# Swaps in a nanobody against a marsupial Kazal-like protein

The starting design was a 115-residue nanobody that sat across loops of its target, a Kazal-like domain-containing protein from Metatheria.

Starting nanobody: EVQLVESGGGLVQAGESLRLSCAASGSLPGVFAMGWYRQPPGKQREGVAAILSNGNTFYAESVKGRFAISKANAKNTVYLQMNSLRPEDTAVYYCKVEKRRDDYWGQGTQVTVSS

Target: MMKSAILAFLALATSTWAFSDDNQAKVSQVKGTKINCSKYSMVQDNGLLCPRFFDPLCGSDGNDYSNECMLCASNLEKKQNIRKLHDGKCVQCPKEEQPLCTLELRLHCASDGIAYSNKCTFCNAVVKSRNRLTLKNYGAC

The two are predicted to dock like this:
């Protein structure tokens, strides 16, 4: 197996959208963090062999991934550069503010540094921000 | 075709430690992940920790910092060190091995943590 071919493939998979020069920096107010996929380099049968251990995360494409390896496998298979927004499943917010929120306590730490009390209060803030506010993590900030 | 035997379970007090072992035998080439799952009383089985053949590890959020998974390749054995045990850690603990698309499970070992 040619080392140069494998390295070129891995380099393209790991660096395409992570390359920041001045021209790409203007376009890449890129949300989320790049995942180090090189630790999942078990490429057999046309893709990564991922454990079925459930440790979900939210991708920058808005999709849930069952674990980090699965996000890496999707990037490799589809030749994409999806980044990690946060641990845990993505939050689906309605388009409009809800007038009444439940009293359920499940903290949502947002990109403004505020821990909203639950999904409803977090999503109202997202709507008010015209979808600029994002989730950093579940739980306290 | 892979056989798994768990051991090390028992009754302990909250705050104490316990170490589980899972010995694998049979047709082992192709195994790429080993791990521990648990089934608390009246609840569904849930993942606890996993270790890949290259040494990378995964942990459930509820056990991070308290449990540590490791393996001894020469013995085909995976270990789960469980520290600072809590009553909610009470469960039957199962070893799991992933070989390509196949899952192999052990018989389970009971861990009971009294307050």
């Amino acid at each position: 197996m040619m080392k140069s071919a494998i390295l070129a493939f891995l380099a393209l998979a790991t660096s395409t959208w992570a390359f920041s020069d001045d021209n790409q920096a203007k376009v890449s107010q890129v949300k989320g963090t790049k995942i180090n996929c090189s630790k999942y380099s078990m490429v057999q049968d046309n893709g990564l062999l991922c454990p079925r251990f459930f440790d979900p995360l939210c991708g920058s494409d808005g999709n849930d991934y069952s674990n980090e390896c699965m996000l890496c496998a999707s990037n490799l298979e589809k030749k994409q550069n999806i980044r990690k927004l946060h641990d845990g499943k993505c939050v689906q917010c309605p388009k409009e503010e809800q007038p009444l929120c439940t009293l359920e306590l499940r903290l949502h730490c947002a990109s403004d540094g505020i821990a909203y009390s639950n999904k409803c209060t977090f999503c109202n803030a997202v709507v008010k921000s015209r979808n600029r506010l994002t989730l950093k993590n579940y739980g306290a900030c | 075709e892979v056989q798994l035997v768990e051991s090390g379970g028992g009754l302990v007090q909250a705050g104490e430690s316990l170490r589980l072992s899972c010995a694998a035998s049979g047709s082992l080439p192709g195994v790429f992940a080993m791990g521990w799952y648990r089934q608390p009383p009246g609840k569904q089985r849930e993942g606890v920790a996993a270790i890949l053949s290259n040494g990378n590890t995964f942990y459930a959020e509820s056990v991070k910092g308290r449990f540590a998974i490791s393996k001894a390749n020469a013995k085909n054995t995976v270990y789960l060190q469980m520290n600072s045990l809590r009553p909610e850690d009470t469960a039957v603990y199962y070893c799991k091995v992933e070989k390509r698309r196949d899952d192999y499970w052990g018989q389970g070992t009971q861990v009971t943590v009294s307050s």

Numbering is sequential along each chain and follows no antibody scheme. All structures and binding effects were computed, not measured.

From CDR1, F32 lay against target M42, L49, C50 and P51. In CDR2, A50 met target F53, L52 rested on target Y40 and P51, and F58 spanned target Y40, P51, F53 and N67. Binder N54 and N56 hydrogen-bonded to the backbone of target K39. CDR3 gathered around target R52, where E98 and D103 formed salt bridges and K96 brought a like charge close.

Each trial was made on the best design so far, called the template, and compared with it.

## Trial 1: L52F/Y59R

Given L52F/Y59R, the model expected greatly diminished binding. L52 had rested on target Y40 and P51, while Y59 only grazed target F53 and D55. The variant could not be placed reliably, and the pairing left open whether the larger ring or the new charge was responsible.

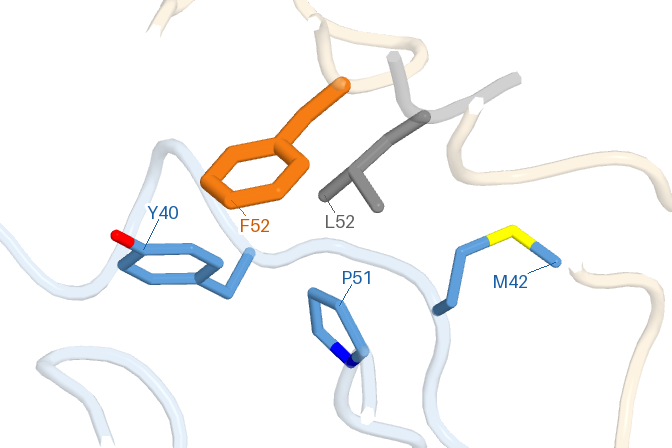
L52F beside target Y40, M42 and P51, with the old side chain gray, the new one orange and target residues blue. These views use one predicted model apiece and draw its polar contacts as dashes; the text goes by what most predictions agree on, which may be fewer bonds.

## Trial 2: R100K

Carrying R100K, the binder was predicted to bind worse than the template. In CDR3, R100 had only brushed target L49 and R52, yet the lysine variant had no dependable pose. Since the charge was conserved, arginine's reach or its guanidinium group may have mattered.

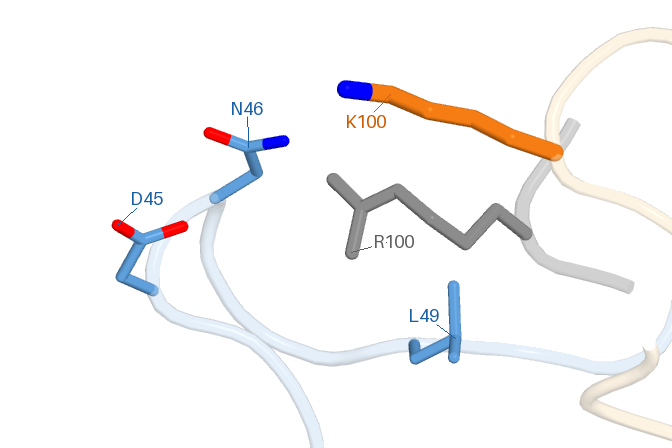
R100K near target D45, N46 and L49.

## Trial 3: F58Q

For F58Q, the computed result was a large loss of binding relative to the template. The ring had lain against target Y40, P51, F53 and N67, and no convincing pose emerged without it. A flexible, polar amide was probably a poor match for that aromatic and proline surface.

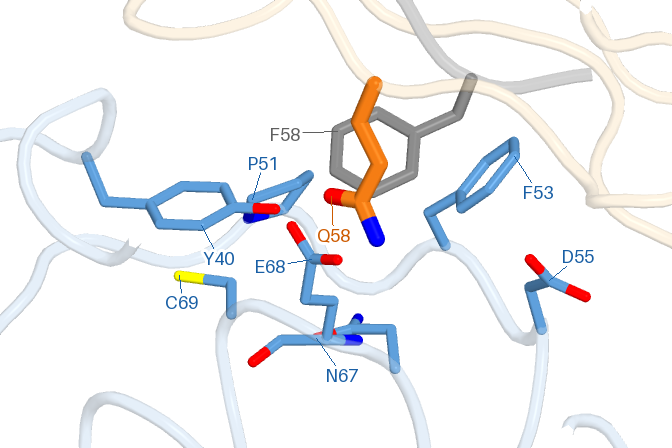
F58Q among target residues including Y40, P51, F53 and N67.

## Trial 4: D103A

For predicted binding, D103A was strongly detrimental. Alanine removed a CDR3 carboxylate that had paired with target R52, and the binder's placement became uncertain. That salt bridge appeared to matter even with binder E98 still available.

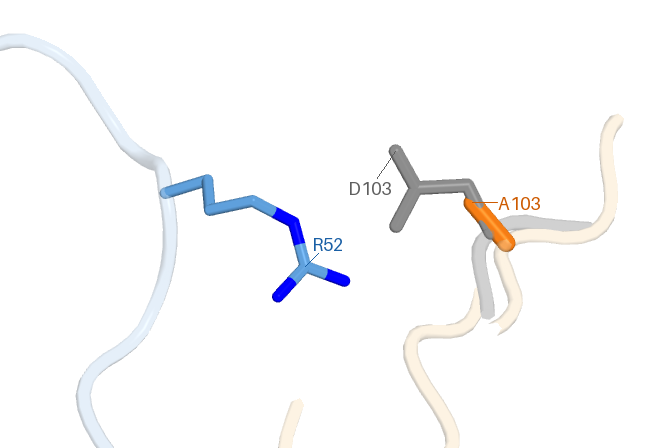
D103A laid onto the template's pose, beside target R52.

## Trial 5: F58E/R101Y

Judged against the template, the modelled hold of F58E/R101Y was far looser. F58 had covered the patch around target P51 and F53, whereas R101 in CDR3 hardly reached target R52. No reliable pose resulted. Trading the ring for a charge was the likelier cause, given F58Q, but the swaps were not separated.

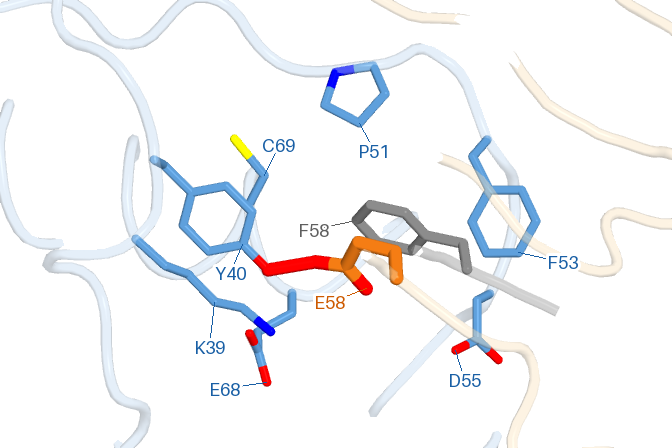
F58E with nearby target residues, including Y40, P51, F53, D55 and E68.

## Trial 6: K96R

The K96R variant's predicted interaction kept about the strength of the template, and the swap was not adopted. At the base of CDR3, either side chain put a positive charge near target R52, so any repulsion presumably persisted.

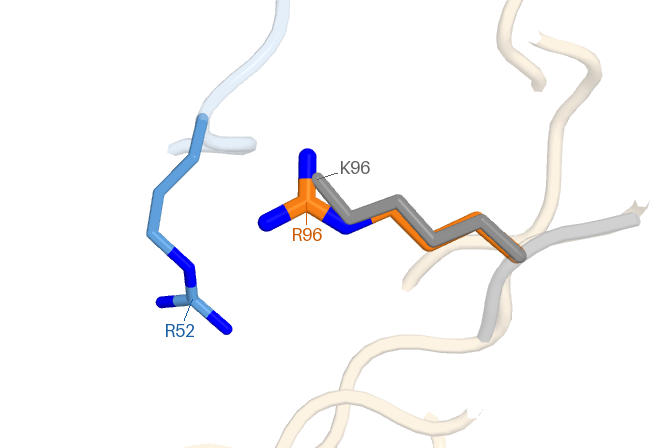
K96R next to target R52.

## Trial 7: D102E

With D102E, the model expected improved binding, and this variant became the template. D102 had only skimmed target R52, but E102 made a backbone hydrogen bond to it. Binder K99 gained one too, and R100 settled against target L49. The extra methylene seemed to help by reseating CDR3, since no new salt bridge appeared.

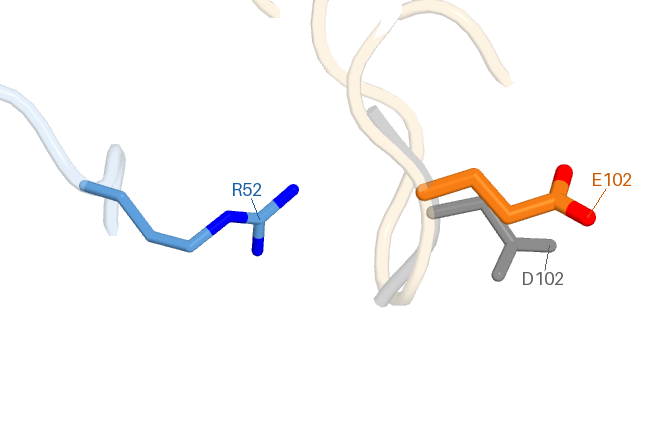
D102E alongside target R52.

## Trial 8: R100F

Carrying R100F, the binder was predicted to bind far worse. In the new template, R100 lay along target V43 and L49 and made a backbone hydrogen bond to target R52. Phenylalanine might have suited those hydrophobic neighbours, but it gave no trustworthy pose. As with lysine, the loss suggested a need for arginine's particular length and head group.

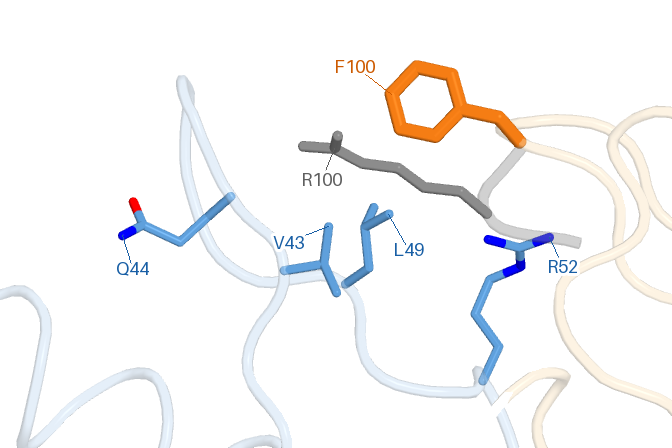
R100F with target V43, Q44, L49 and R52.

## Trial 9: L52F

For L52F alone, the result was a large loss in computed binding. Phenylalanine met target Y40 and P51 just as leucine had, so the contacts did not explain the drop. The rigid ring may have fitted the space less well. This swap could therefore have accounted for the first trial's result.

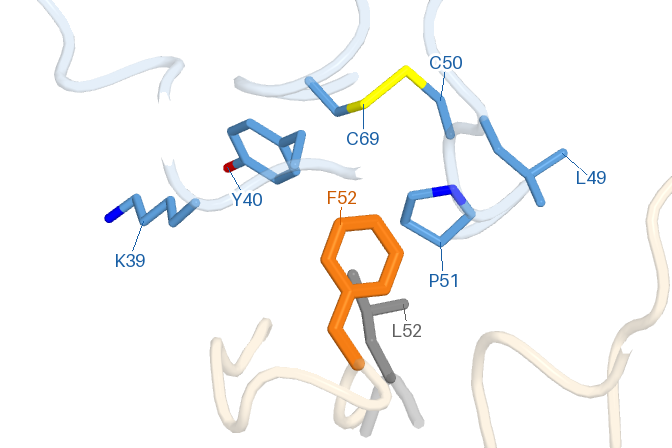
L52F amid target residues including Y40, L49, C50 and P51.

## Trial 10: N56V

N56V was beneficial for predicted binding and was carried forward. In CDR2, asparagine had leaned on target K39 and hydrogen-bonded to its backbone, while valine only grazed target K39 and Y40. The contacts offered no clear reason for a gain. Perhaps the hydrogen bond had not repaid the cost of stripping water from the amide.

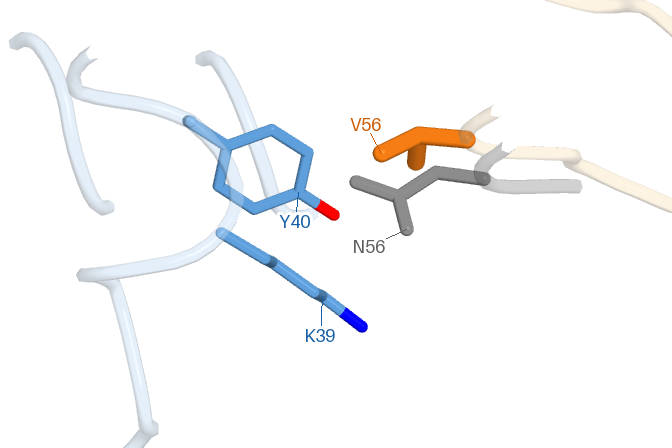
N56V beside target K39 and Y40.

## Trial 11: S53I/V56N

Against the template, the modelled hold of S53I/V56N was looser. Binder position 53 made no lasting contact as either serine or isoleucine, and N56 recovered its packing and hydrogen bond at target K39. The loss agreed with the preceding preference for valine, although S53I may have contributed.

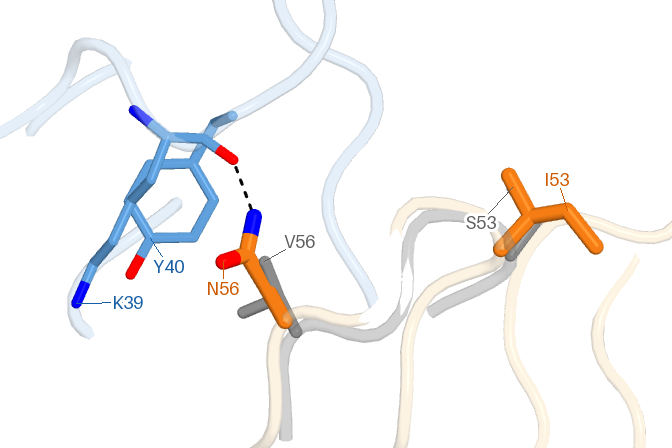
V56N and S53I, with target K39 and Y40.

## Trial 12: E98G

The E98G variant's computed interaction lost much of the template's strength. From CDR3, E98 had pressed against target P51 and R52, engaging both the backbone and the charge of that arginine. Glycine had no side chain to do this and may also have loosened the loop. No well-defined pose remained.

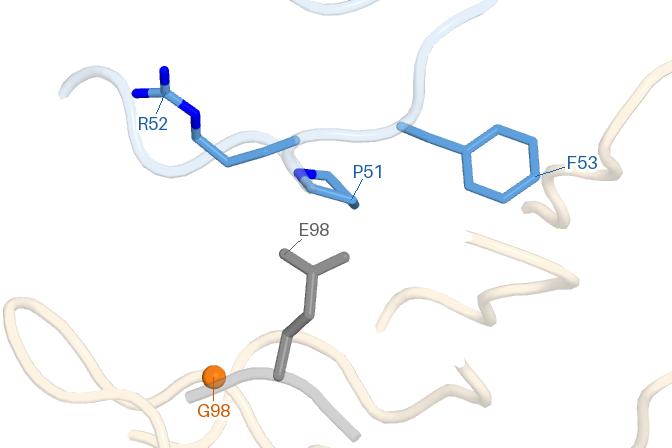
E98G facing target P51, R52 and F53.

## Trial 13: L28I/R101Y

Given L28I/R101Y, the model expected improved binding, and both swaps entered the template. Position 28 in CDR1 had no steady target contact before or after, and Y101 brushed target R52 as lightly as arginine had. The contacts left the gain unexplained. A change in loop shape or less positive charge near target R52 was plausible, but neither swap could be credited alone.

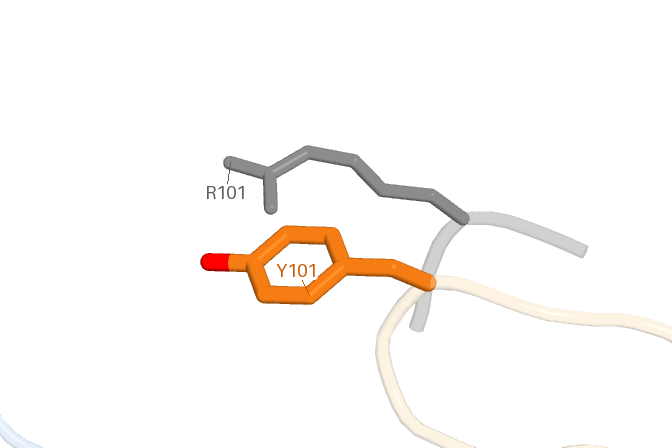
R101Y, with no target residue close enough to be drawn.

## Trial 14: A33I/F58M

Carrying A33I/F58M, the binder was predicted to bind far worse than the template. A33 in CDR1 had scarcely reached target P51. Isoleucine lay against target L49, C50 and P51, but binder F32 lost those same contacts. M58 kept target P51 and F53 while giving up Y40 and N67, and binder Y37 picked up target F53. The isoleucine may simply have displaced its neighbour while methionine covered less than the ring, though their shares in the loss were unresolved.

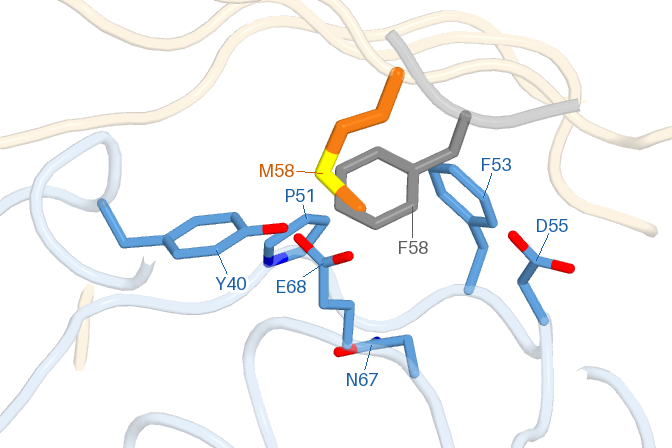
F58M against target residues including Y40, P51, F53 and N67.

## Trial 15: F58S/K99Q

For F58S/K99Q, the computed result was a large loss of binding. Of the ring's former partners, serine retained only target F53, while Q99 preserved the backbone hydrogen bond to target R52. The pose shifted, and binder E98, R100 and E102 lost contacts with target P51, V43 and R52, respectively. This suggested that F58 helped position the whole binder, although K99Q could also have disturbed CDR3.

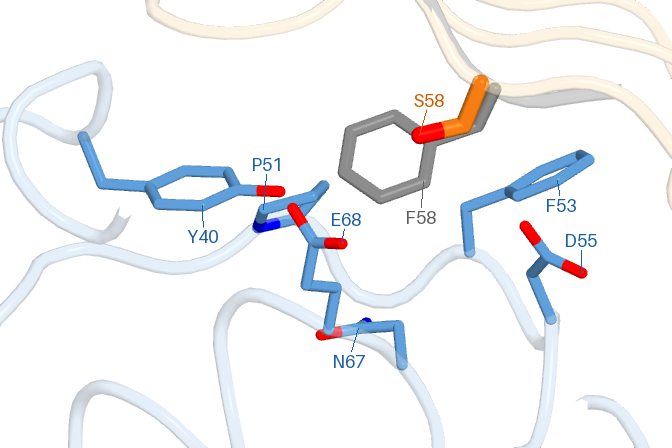
F58S near target residues including Y40, P51, F53 and N67.

## Trial 16: Y59T

For predicted binding, Y59T was roughly neutral, and the template kept its tyrosine. Both side chains only skirted target F53 and D55. Unlike its CDR2 neighbour F58, this position apparently had little need of a ring.

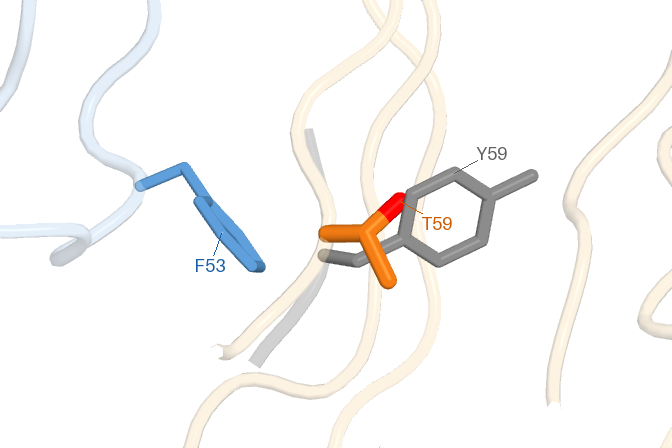
Y59T beside target F53.

## Trial 17: K99M

Judged against the template, the K99M variant's modelled hold was looser. Methionine kept the backbone hydrogen bond to target R52, but binder R100 and E102 lost theirs, and R100 moved from target V43 to Q44. The lysine side chain thus seemed to act indirectly, supporting the arrangement of CDR3.

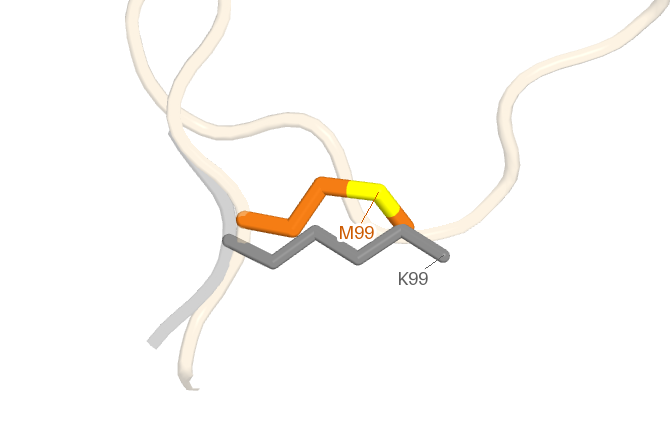
K99M, with no target residue near enough to appear.

## Trial 18: L52F/R100S

The predicted interaction of L52F/R100S was much weaker than the template's. F52 kept target P51 but exchanged Y40 for M42, while binder V56 moved against target Y40. S100 retained its backbone hydrogen bond to target R52 but lost the packing on V43 and L49, and binder K99 and E102 lost their bonds to that arginine. L52F had already been costly alone, so the part played by the short serine remained uncertain.

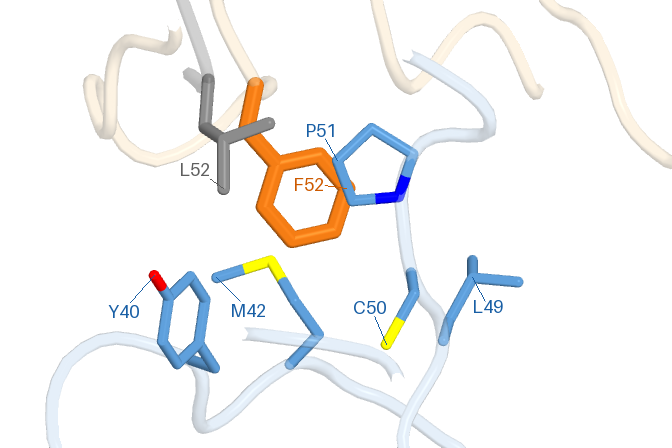
L52F with target Y40, M42, L49, C50 and P51.

## The resulting design: L28I/N56V/R101Y/D102E

The best design was the template from trial 13, carrying L28I/N56V/R101Y/D102E. It was predicted to bind far better than the start. In its confidently modelled interface, V56 rested on target K39 and CDR3 engaged target R52 more fully.

Final nanobody: EVQLVESGGGLVQAGESLRLSCAASGSIPGVFAMGWYRQPPGKQREGVAAILSNGVTFYAESVKGRFAISKANAKNTVYLQMNSLRPEDTAVYYCKVEKRYEDYWGQGTQVTVSS

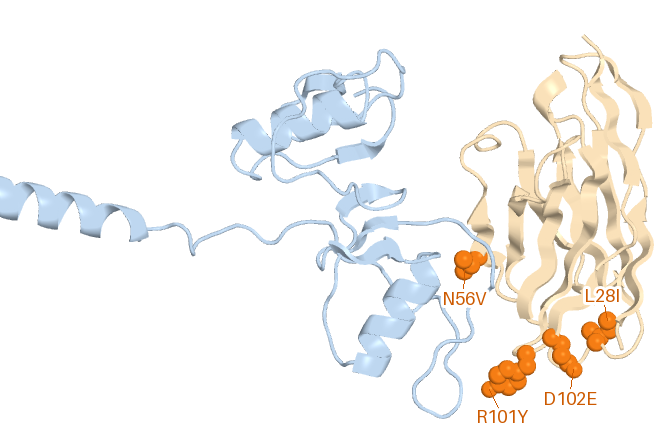
The whole final complex, with the target pale blue, the binder pale orange and side chains that differ from the start as orange spheres.

## What this target wants from a binder

The predictions favored closely fitted hydrophobic side chains over target Y40, P51 and F53. That meant phenylalanine at binder position 58, where every variant lacking it fared far worse, and leucine in preference to phenylalanine at 52. Binder F32, A50 and N54 also held contacts in the final design, though none was varied. At 56, valine was preferred to a hydrogen-bonding asparagine.

Around target R52, the predictions favored carboxylates at binder 98 and 103, supported by backbone hydrogen bonds from 99, 100 and 102. That arrangement did best with lysine at 99, glutamate at 102 and arginine at 100, lying along target V43 and L49. Binder I28 and Y101 were supported only as a pair, while K96R and Y59T were tolerated.

The changes to avoid, by these predictions, were removing either salt-bridging acid, giving up the ring at 58, adding one at 52, and replacing R100, even with lysine.